The target is a DM2 domain-containing protein.

Target sequence: MSLETIQSELTALRSEVKALTKLIRKVKAKQDDPDGTKAAERAKNNGFNRKQNISDKLRAFINLPAGESISRSEVTKAITKYITDNGLKHPDNGRVLIMDEKLRDLLQPGDVQVTFLNLQKFLSPHYVKA

Starting minibinder sequence: SKYSKELIDMMKELKEIIDKALKIDDEDEIGLAADSILQFYFYLKFNTNLKELIKATEKEIKKYNEEVDEEDEVEYQKELLKNFIKLLKEKLNQ

Predicted complex (target, then binder):
């Protein structure tokens, strides 16, 4: 690997880390204080670790016992583990997912290319509001 | 490298998702962006290629420092990555 290539890769990585760090901090701030009222109470209730109900489809997919609640963190961990255990990363582009029958039935993405990051859009309907 | 490109492309996609959510600025969109951040953290945690990327990057950084003596810039970039991972972990603990 040439010196110019190393410098270019490090510069690109630094730029993306700086930009993403700033944006992640904005998302955190919005969840902590979404409109400047009693947002601390709502941010606590919307935290990754707060347990909530899920759809029967998602419950069956992750083998969650009936009647149990689960956090978004635990759901996301389970989905990511399933993808890893079943080799569902695209071999040519590890950002992109291969849809097996179970994952396609759960996410129902149609013709949309599913990535690690946009899969949450298709998973979102499976969280049941109280 | 291959691992660097995959990681950079992931960060670009996540940045786009967050930018869109912040522009819309409603609870459901912000929540979806937070879910995507969470997904990125678990991608990093389970992706053995990240461990290889860090190892390969440290090896190239050592070669770079020996040739051009720019250790401070390289060390700064390593600290940015460490702080980014720490920020992701802190988000998950809430």
């Amino acid at each position: 690997m040439s010196l110019e290539t190393i410098q270019s890769e490090l510069t690109a990585l630094r730029s993306e880390v700086k930009a993403l760090t700033k944006l992640i901090r904005k998302v955190k701030a919005k969840q902590d204080d979404p409109d400047g009222t009693k947002a601390a109470e709502r941010a606590k209730n919307n935290g990754f670790n707060r347990k909530q109900n899920i759809s029967d489809k998602l419950r069956a997919f992750i083998n969650l016992p009936a009647g149990e609640s689960i956090s978004r963190s635990e759901v996301t961990k389970a989905i990511t583990k399933y993808i890893t255990d079943n080799g569902l990363k695209h071999p040519d582009n590890g950002r992109v997912l291969i849809m097996d029958e179970k994952l396609r039935d759960l996410l129902q993405p149609g013709d949309v290319q599913v990535t690690f990051l946009n899969l949450q859009k298709f998973l979102s309907p499976h969280y049941v509001k109280a | 490298s291959k691992y660097s490109k995959e990681l950079i492309d992931m960060m670009k996609e996540l940045k786009e998702i967050i930018d869109k959510a912040l522009k819309i600025d409603d609870e459901d969109e912000i929540g979806l962006a937070a879910d995507s951040i969470l997904q990125f953290y678990f991608y990093l945690k389970f992706n053995t290629n990240l461990k290889e990327l860090i190892k390969a990057t440290e090896k190239e950084i050592k070669k770079y420092n020996e040739e051009v003596d720019e250790e401070d810039e390289v060390e700064y970039q390593k600290e940015l990555l460490k702080n980014f991972i720490k920020l992701l972990k802190e988000k998950l603990n809430q």

Nothing here was measured: the structures are computed, and every effect on binding is a prediction drawn from the modelled interface.

The first variant was E70L, at a binder loop glutamate that only grazed the target's Gln7. Predicted affinity was essentially unchanged, and the starting design remained the running best. Leu70 settled against target Leu3, but this nonpolar contact brought no evident advantage.

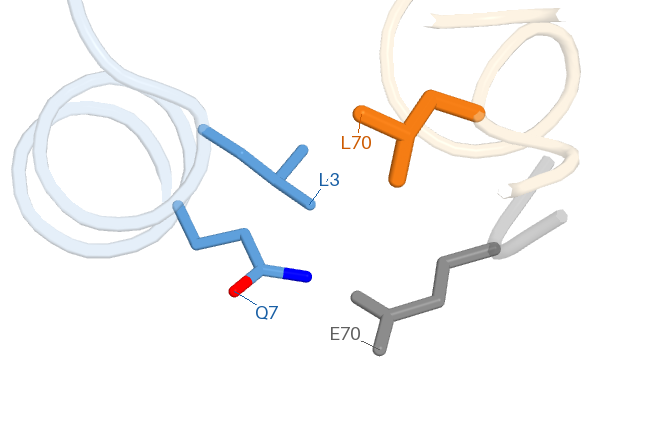
E70L near target Leu3 and Gln7, with the old side chain gray, the new one orange and target residues blue. Throughout, dashed lines are the polar contacts of just the one model drawn; only those that persist from model to model count as bonds in the text.

V68S altered a nearby loop valine that had no steady contact with the target. The variant ranked higher and became the running best. Ser68 made no steady contact either, so the contacts do not explain the gain; a small polar residue may simply suit this loop.

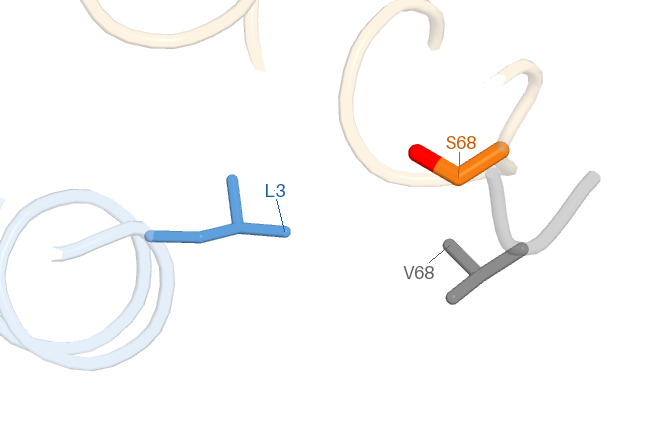
V68S, shown with target Leu3.

Next came L14R+E66A+E70Q. Leu14, in the binder's first helix, rested on target Leu20 and Leu117, Glu66 in the third helix had no steady partner, and Glu70 now hydrogen-bonded to target Gln7. The combination ranked far lower, and the model could not place the binder reliably. Forcing a charge between two leucines is a plausible cause, although it was not tested alone.

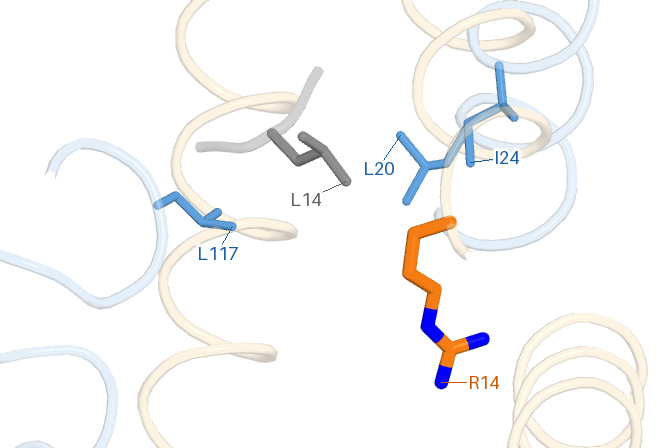
L14R overlaid on the earlier pose, with target Leu20, Ile24 and Leu117.

F40K+F42M+E66D changed Glu66 along with two aromatics of the binder's second helix. Phe40 brushed target Leu20 and Leu117, while Phe42 lay across target Ser73, Thr76, Lys77 and Thr80. Predicted affinity was far lower, with no dependable binding mode. Lysine may have been unwelcome in nonpolar surroundings, or flexible methionine a poor replacement for a flat ring.

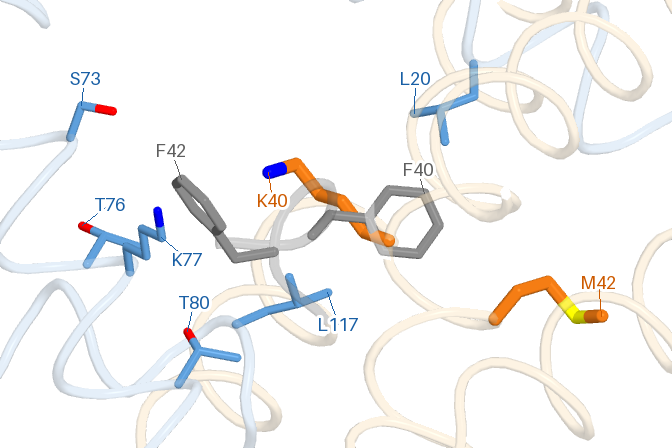
F42M and F40K overlaid on the earlier pose, with target Leu20, Ser73, Thr76, Lys77, Thr80 and Leu117.

L14D+L22F+D25Y+Q39R returned to the binder's Leu14. Among the other positions, Leu22 touched target Lys26, loop residue Asp25 paired with target Lys30, and Gln39 in the second helix contacted target Thr76 and Phe116 while hydrogen-bonding to Thr80 and Gln120. The set was predicted to be strongly deleterious and gave no trustworthy pose. A charge at position 14 was again suspect, but so were the removal of a salt bridge and a bulky arginine at 39.

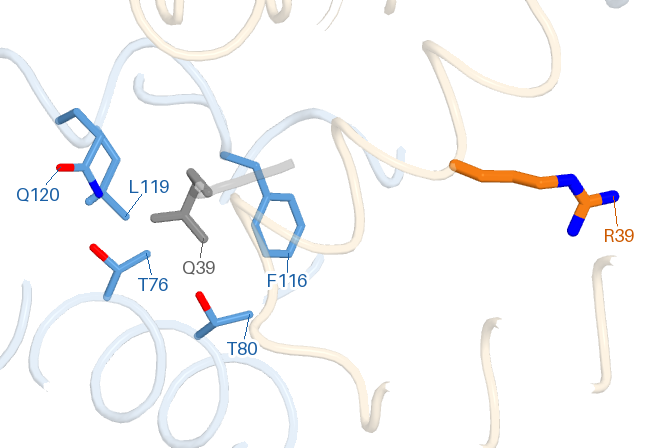
Q39R overlaid on the earlier pose, with target Thr76, Thr80, Phe116, Leu119 and Gln120.

F42Y added a hydroxyl to the binder ring that spanned the target helix from Ser73 to Thr80. It was predicted to be neutral and was not adopted. Tyr42 kept the packing against target Thr76, Lys77 and Thr80 and hydrogen-bonded to Ser73. A new hydrogen bond often merely replaces one with water, which may be why nothing was gained.

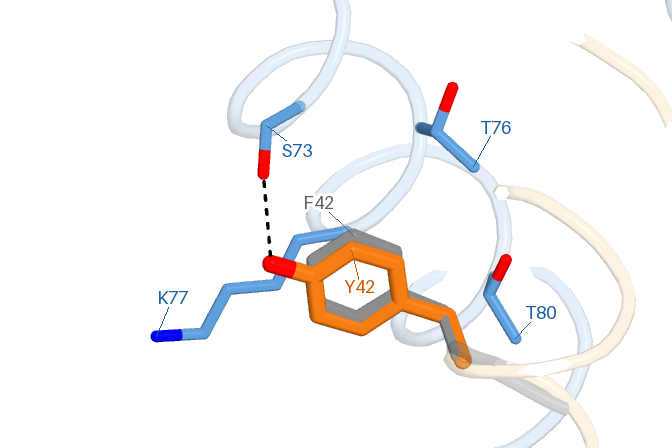
F42Y with target Ser73, Thr76, Lys77 and Thr80.

E13L replaced a glutamate in the binder's first helix that formed a salt bridge with target Arg95, hydrogen-bonded to Thr115 and packed against both, as well as Leu117. The variant ranked far lower. Leu13 made only glancing contact with target Leu117, and the binder shifted. Leucine can supply neither polar interaction, which suggests that the carboxylate helped fix the pose.

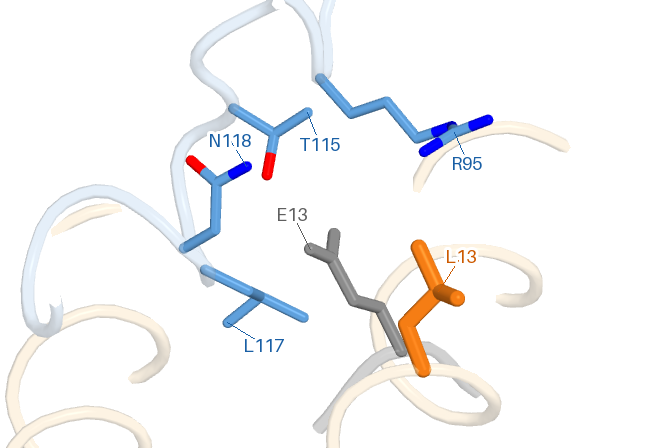
E13L with target Arg95, Thr115, Leu117 and Asn118.

E13D kept the charge at the same position but shortened the side chain by one carbon. Predicted affinity was lower, though the drop was smaller than with leucine. Asp13 still paired with target Arg95 and touched Leu117, but it lost Thr115. The site appeared to need glutamate's reach as well as its charge.

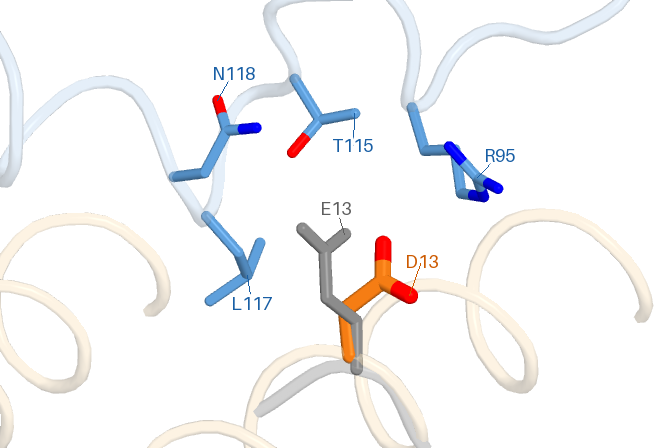
E13D with target Arg95, Thr115, Leu117 and Asn118.

M10I+A34L+Q39A+F42Y combined the tyrosine substitution with three others. In the binder, Met10 lay against target Arg95, Phe116 and Leu117, Ala34 touched target Phe48, and Gln39 held its hydrogen bonds to target Thr80 and Gln120. This variant ranked higher and took over as the running best.

Ile10 retained target Arg95 and Leu117, Leu34 reached Val27 and Gln31 as well as Phe48, Ala39 fitted against Leu117 and Gln120, and Tyr42 again bonded to Ser73. The binder's Asn47 also gained a hydrogen bond to target Thr84. Better nonpolar fit may have outweighed the loss of glutamine's hydrogen bonds. Since F42Y alone had been neutral, the other substitutions probably contributed, but none could be singled out.

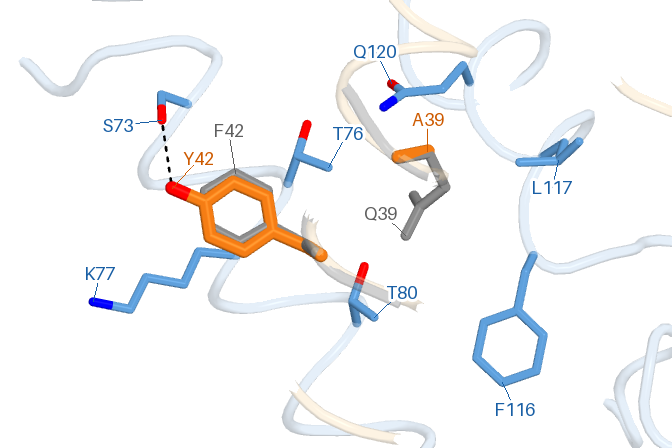
Q39A and F42Y with target Ser73, Thr76, Lys77, Thr80, Phe116, Leu117 and Gln120.

Y3M+G31S+N49D changed two binder loop residues and a glycine in the second helix, none with a steady target contact. Predicted affinity was far higher, and this became the running best. Of the new side chains only Ser31 approached the target, skimming Arg72. The pose, however, shifted: binder Met11 left target Leu13, Glu16 and Val17, while Ile61 and Tyr64 of the third helix arrived at target Phe48, with Tyr64 also meeting Gly47. The benefit may have come from this rearrangement, though which substitution prompted it was unclear.

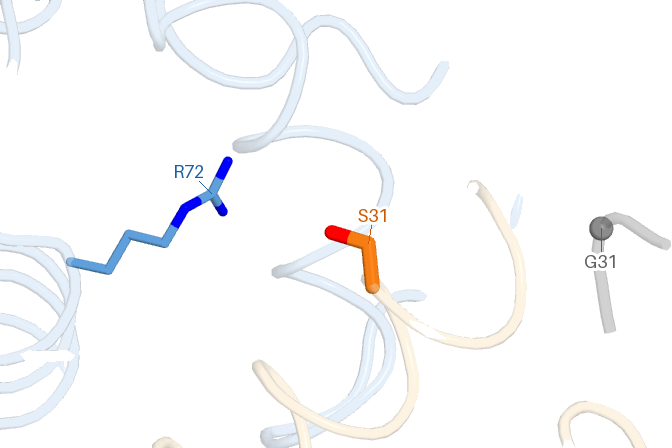
G31S with target Arg72.

E67D shortened a glutamate in the binder's third helix that lightly touched target Arg42. It was predicted to be deleterious. Asp67 had no steady partner, and the binder moved, pulling its Ile61 and Tyr64 off target Phe48. Aspartate favors helices less than glutamate does, so it may have unsettled this segment.

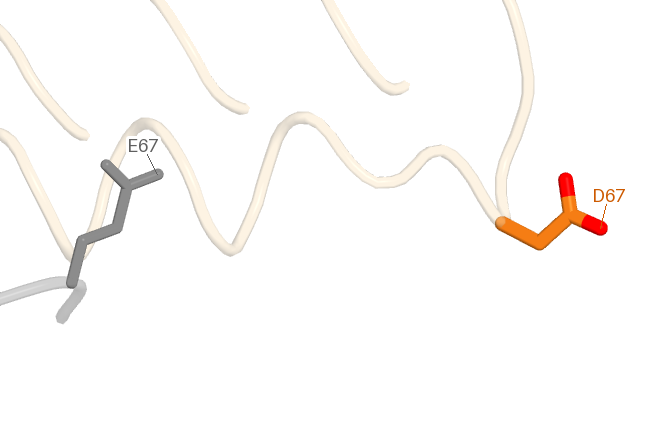
E67D, with no target residue close enough to draw.

L32E+L38N+E67W changed Glu67 and two leucines of the binder's second helix. Leu32 leaned on target Gln120 and Lys121, and Leu38 sat among target Phe48, Arg72, Ser73 and Thr76. The variant ranked lower. In a shifted pose, Glu32 kept only Lys121, Asn38 kept Phe48 and hydrogen-bonded to Ser73 but lost Arg72 and Thr76, and Trp67 found no steady partner. The polar replacements may have given up more packing than a hydrogen bond could repay.

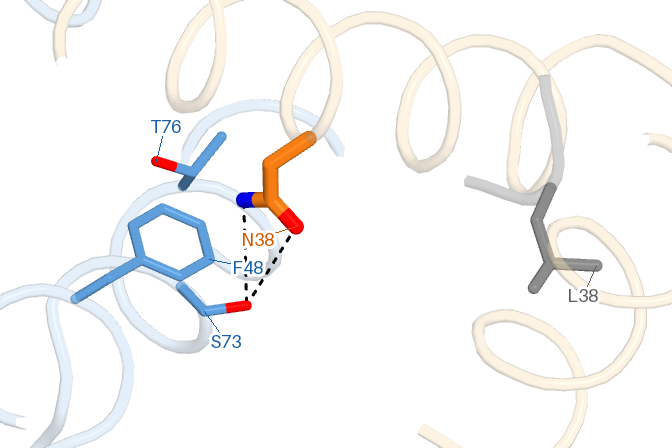
L38N with target Phe48, Ser73 and Thr76.

E13M+L38W+A39S+F40K revisited four binder positions: Glu13 with its bonds to target Arg95 and Thr115, Leu38 beside target Phe48, Ala39 against target Leu117 and Gln120, and Phe40 at the edge of target Leu117. Predicted affinity was far lower, and no reliable complex emerged. Losing the carboxylate at 13 could have been enough, judging by E13L, although an oversized tryptophan or the lysine may have added to the damage.

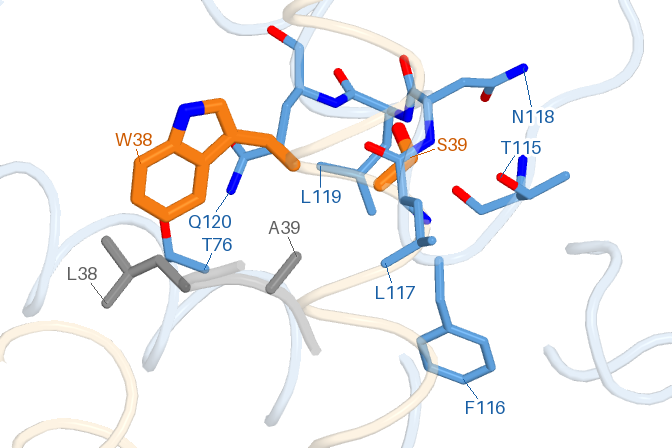
L38W and A39S overlaid on the earlier pose, with target Thr76 and the stretch from Thr115 to Gln120.

S36T+L38I+K63F+E67H paired changes at the binder's Leu38 and Glu67 with two more. Ser36 in the second helix skimmed target Leu117 and Gln120, and Lys63 in the third lay near the like charge of target Lys26. The variant ranked about level, leaving the running best in place. Thr36 packed against target Gln120, Ile38 kept Phe48, Ser73 and Thr76, Phe63 met Lys22 and Arg25, and His67 made only faint contacts. Binder Tyr42 lost its bond to target Ser73, so gains and losses may have cancelled.

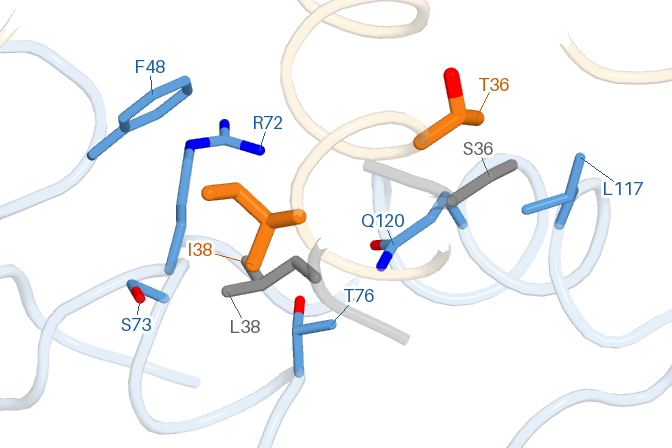
L38I and S36T with target Phe48, Arg72, Ser73, Thr76, Leu117 and Gln120.

D9N+E66K+D69Q+E73F replaced four acidic binder residues. Asp9 and Asp69 grazed target Arg95 and Arg42 respectively, Glu66 touched target Ala39 and made a backbone hydrogen bond with Arg42, and Glu73 in the fourth helix paired with target Arg50. The changes were predicted to be strongly deleterious, leaving the binder's placement uncertain. Stripping so much negative charge from a surface facing arginines probably spoiled the electrostatic match.

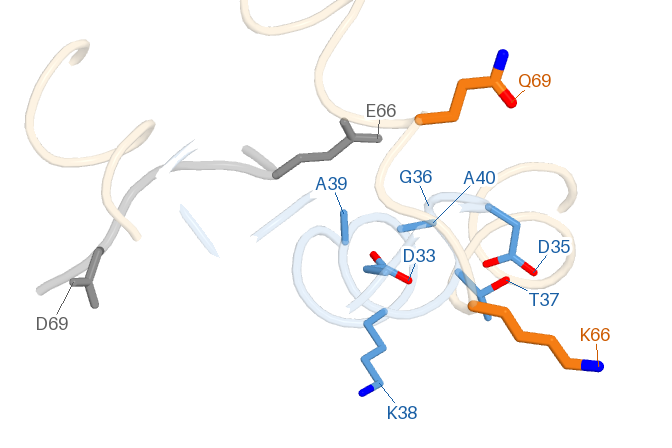
E66K and D69Q overlaid on the earlier pose, with target residues including Asp35, Lys38, Ala39 and Ala40.

In L32I+S36N+Y64H, the binder residues replaced were Leu32, against target Gln120 and Lys121, Ser36, just reaching target Leu117 and Gln120, and Tyr64, on target Gly47 and Phe48. This ranked far lower, and the model settled on no convincing pose. The smaller, more polar histidine may have covered Phe48 poorly, but the other two substitutions could equally have been responsible.

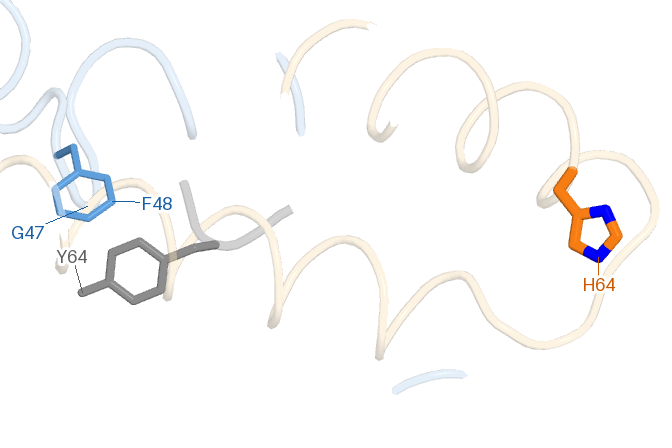
Y64H overlaid on the earlier pose, with target Gly47 and Phe48.

The best design overall carried V68S, M10I+A34L+Q39A+F42Y and Y3M+G31S+N49D, and its predicted affinity was far higher than that of the starting design.

Final sequence: SKMSKELIDIMKELKEIIDKALKIDDEDEISLALDSILAFYYYLKFNTDLKELIKATEKEIKKYNEESDEEDEVEYQKELLKNFIKLLKEKLNQ

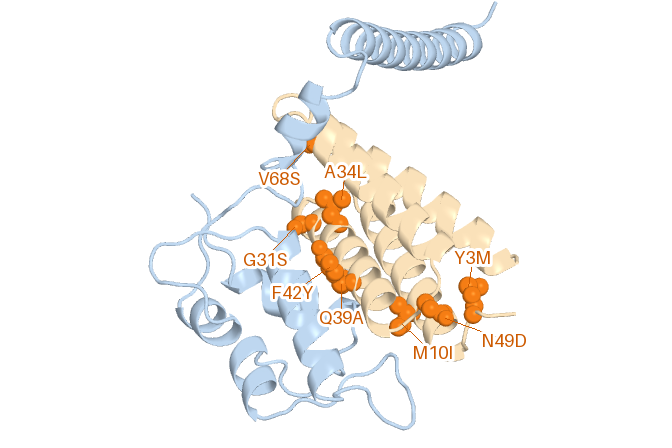
The final complex, with the target pale blue, the binder pale orange and the substituted side chains as orange spheres.

Against this target, the predictions favored nonpolar packing at two main sites. Target Leu117 was covered by binder Ile10, Leu14, Ile17 and a small Ala39, and target Phe48 by binder Leu34, Leu38, Ile61, Tyr64 and Leu80. Binder aromatics at 42 and 46 lay along the target helix from Ser73 to Thr84, with phenylalanine and tyrosine serving about equally at 42.

Around this packing, the predictions favored acidic side chains facing the target's basic ones. The clearest case was binder Glu13, long enough to engage both target Arg95 and Thr115. Binder Glu6, Asp35, Asp72, Glu73 and Glu79 formed further modelled salt bridges.

The predictions argued against shortening or neutralizing binder Glu13 and against aspartate at 67. On the weaker evidence of combined substitutions, they also disfavored charges at binder positions 14 and 40, a polar or very large residue at 38, histidine at 64, and removing several acidic residues at once.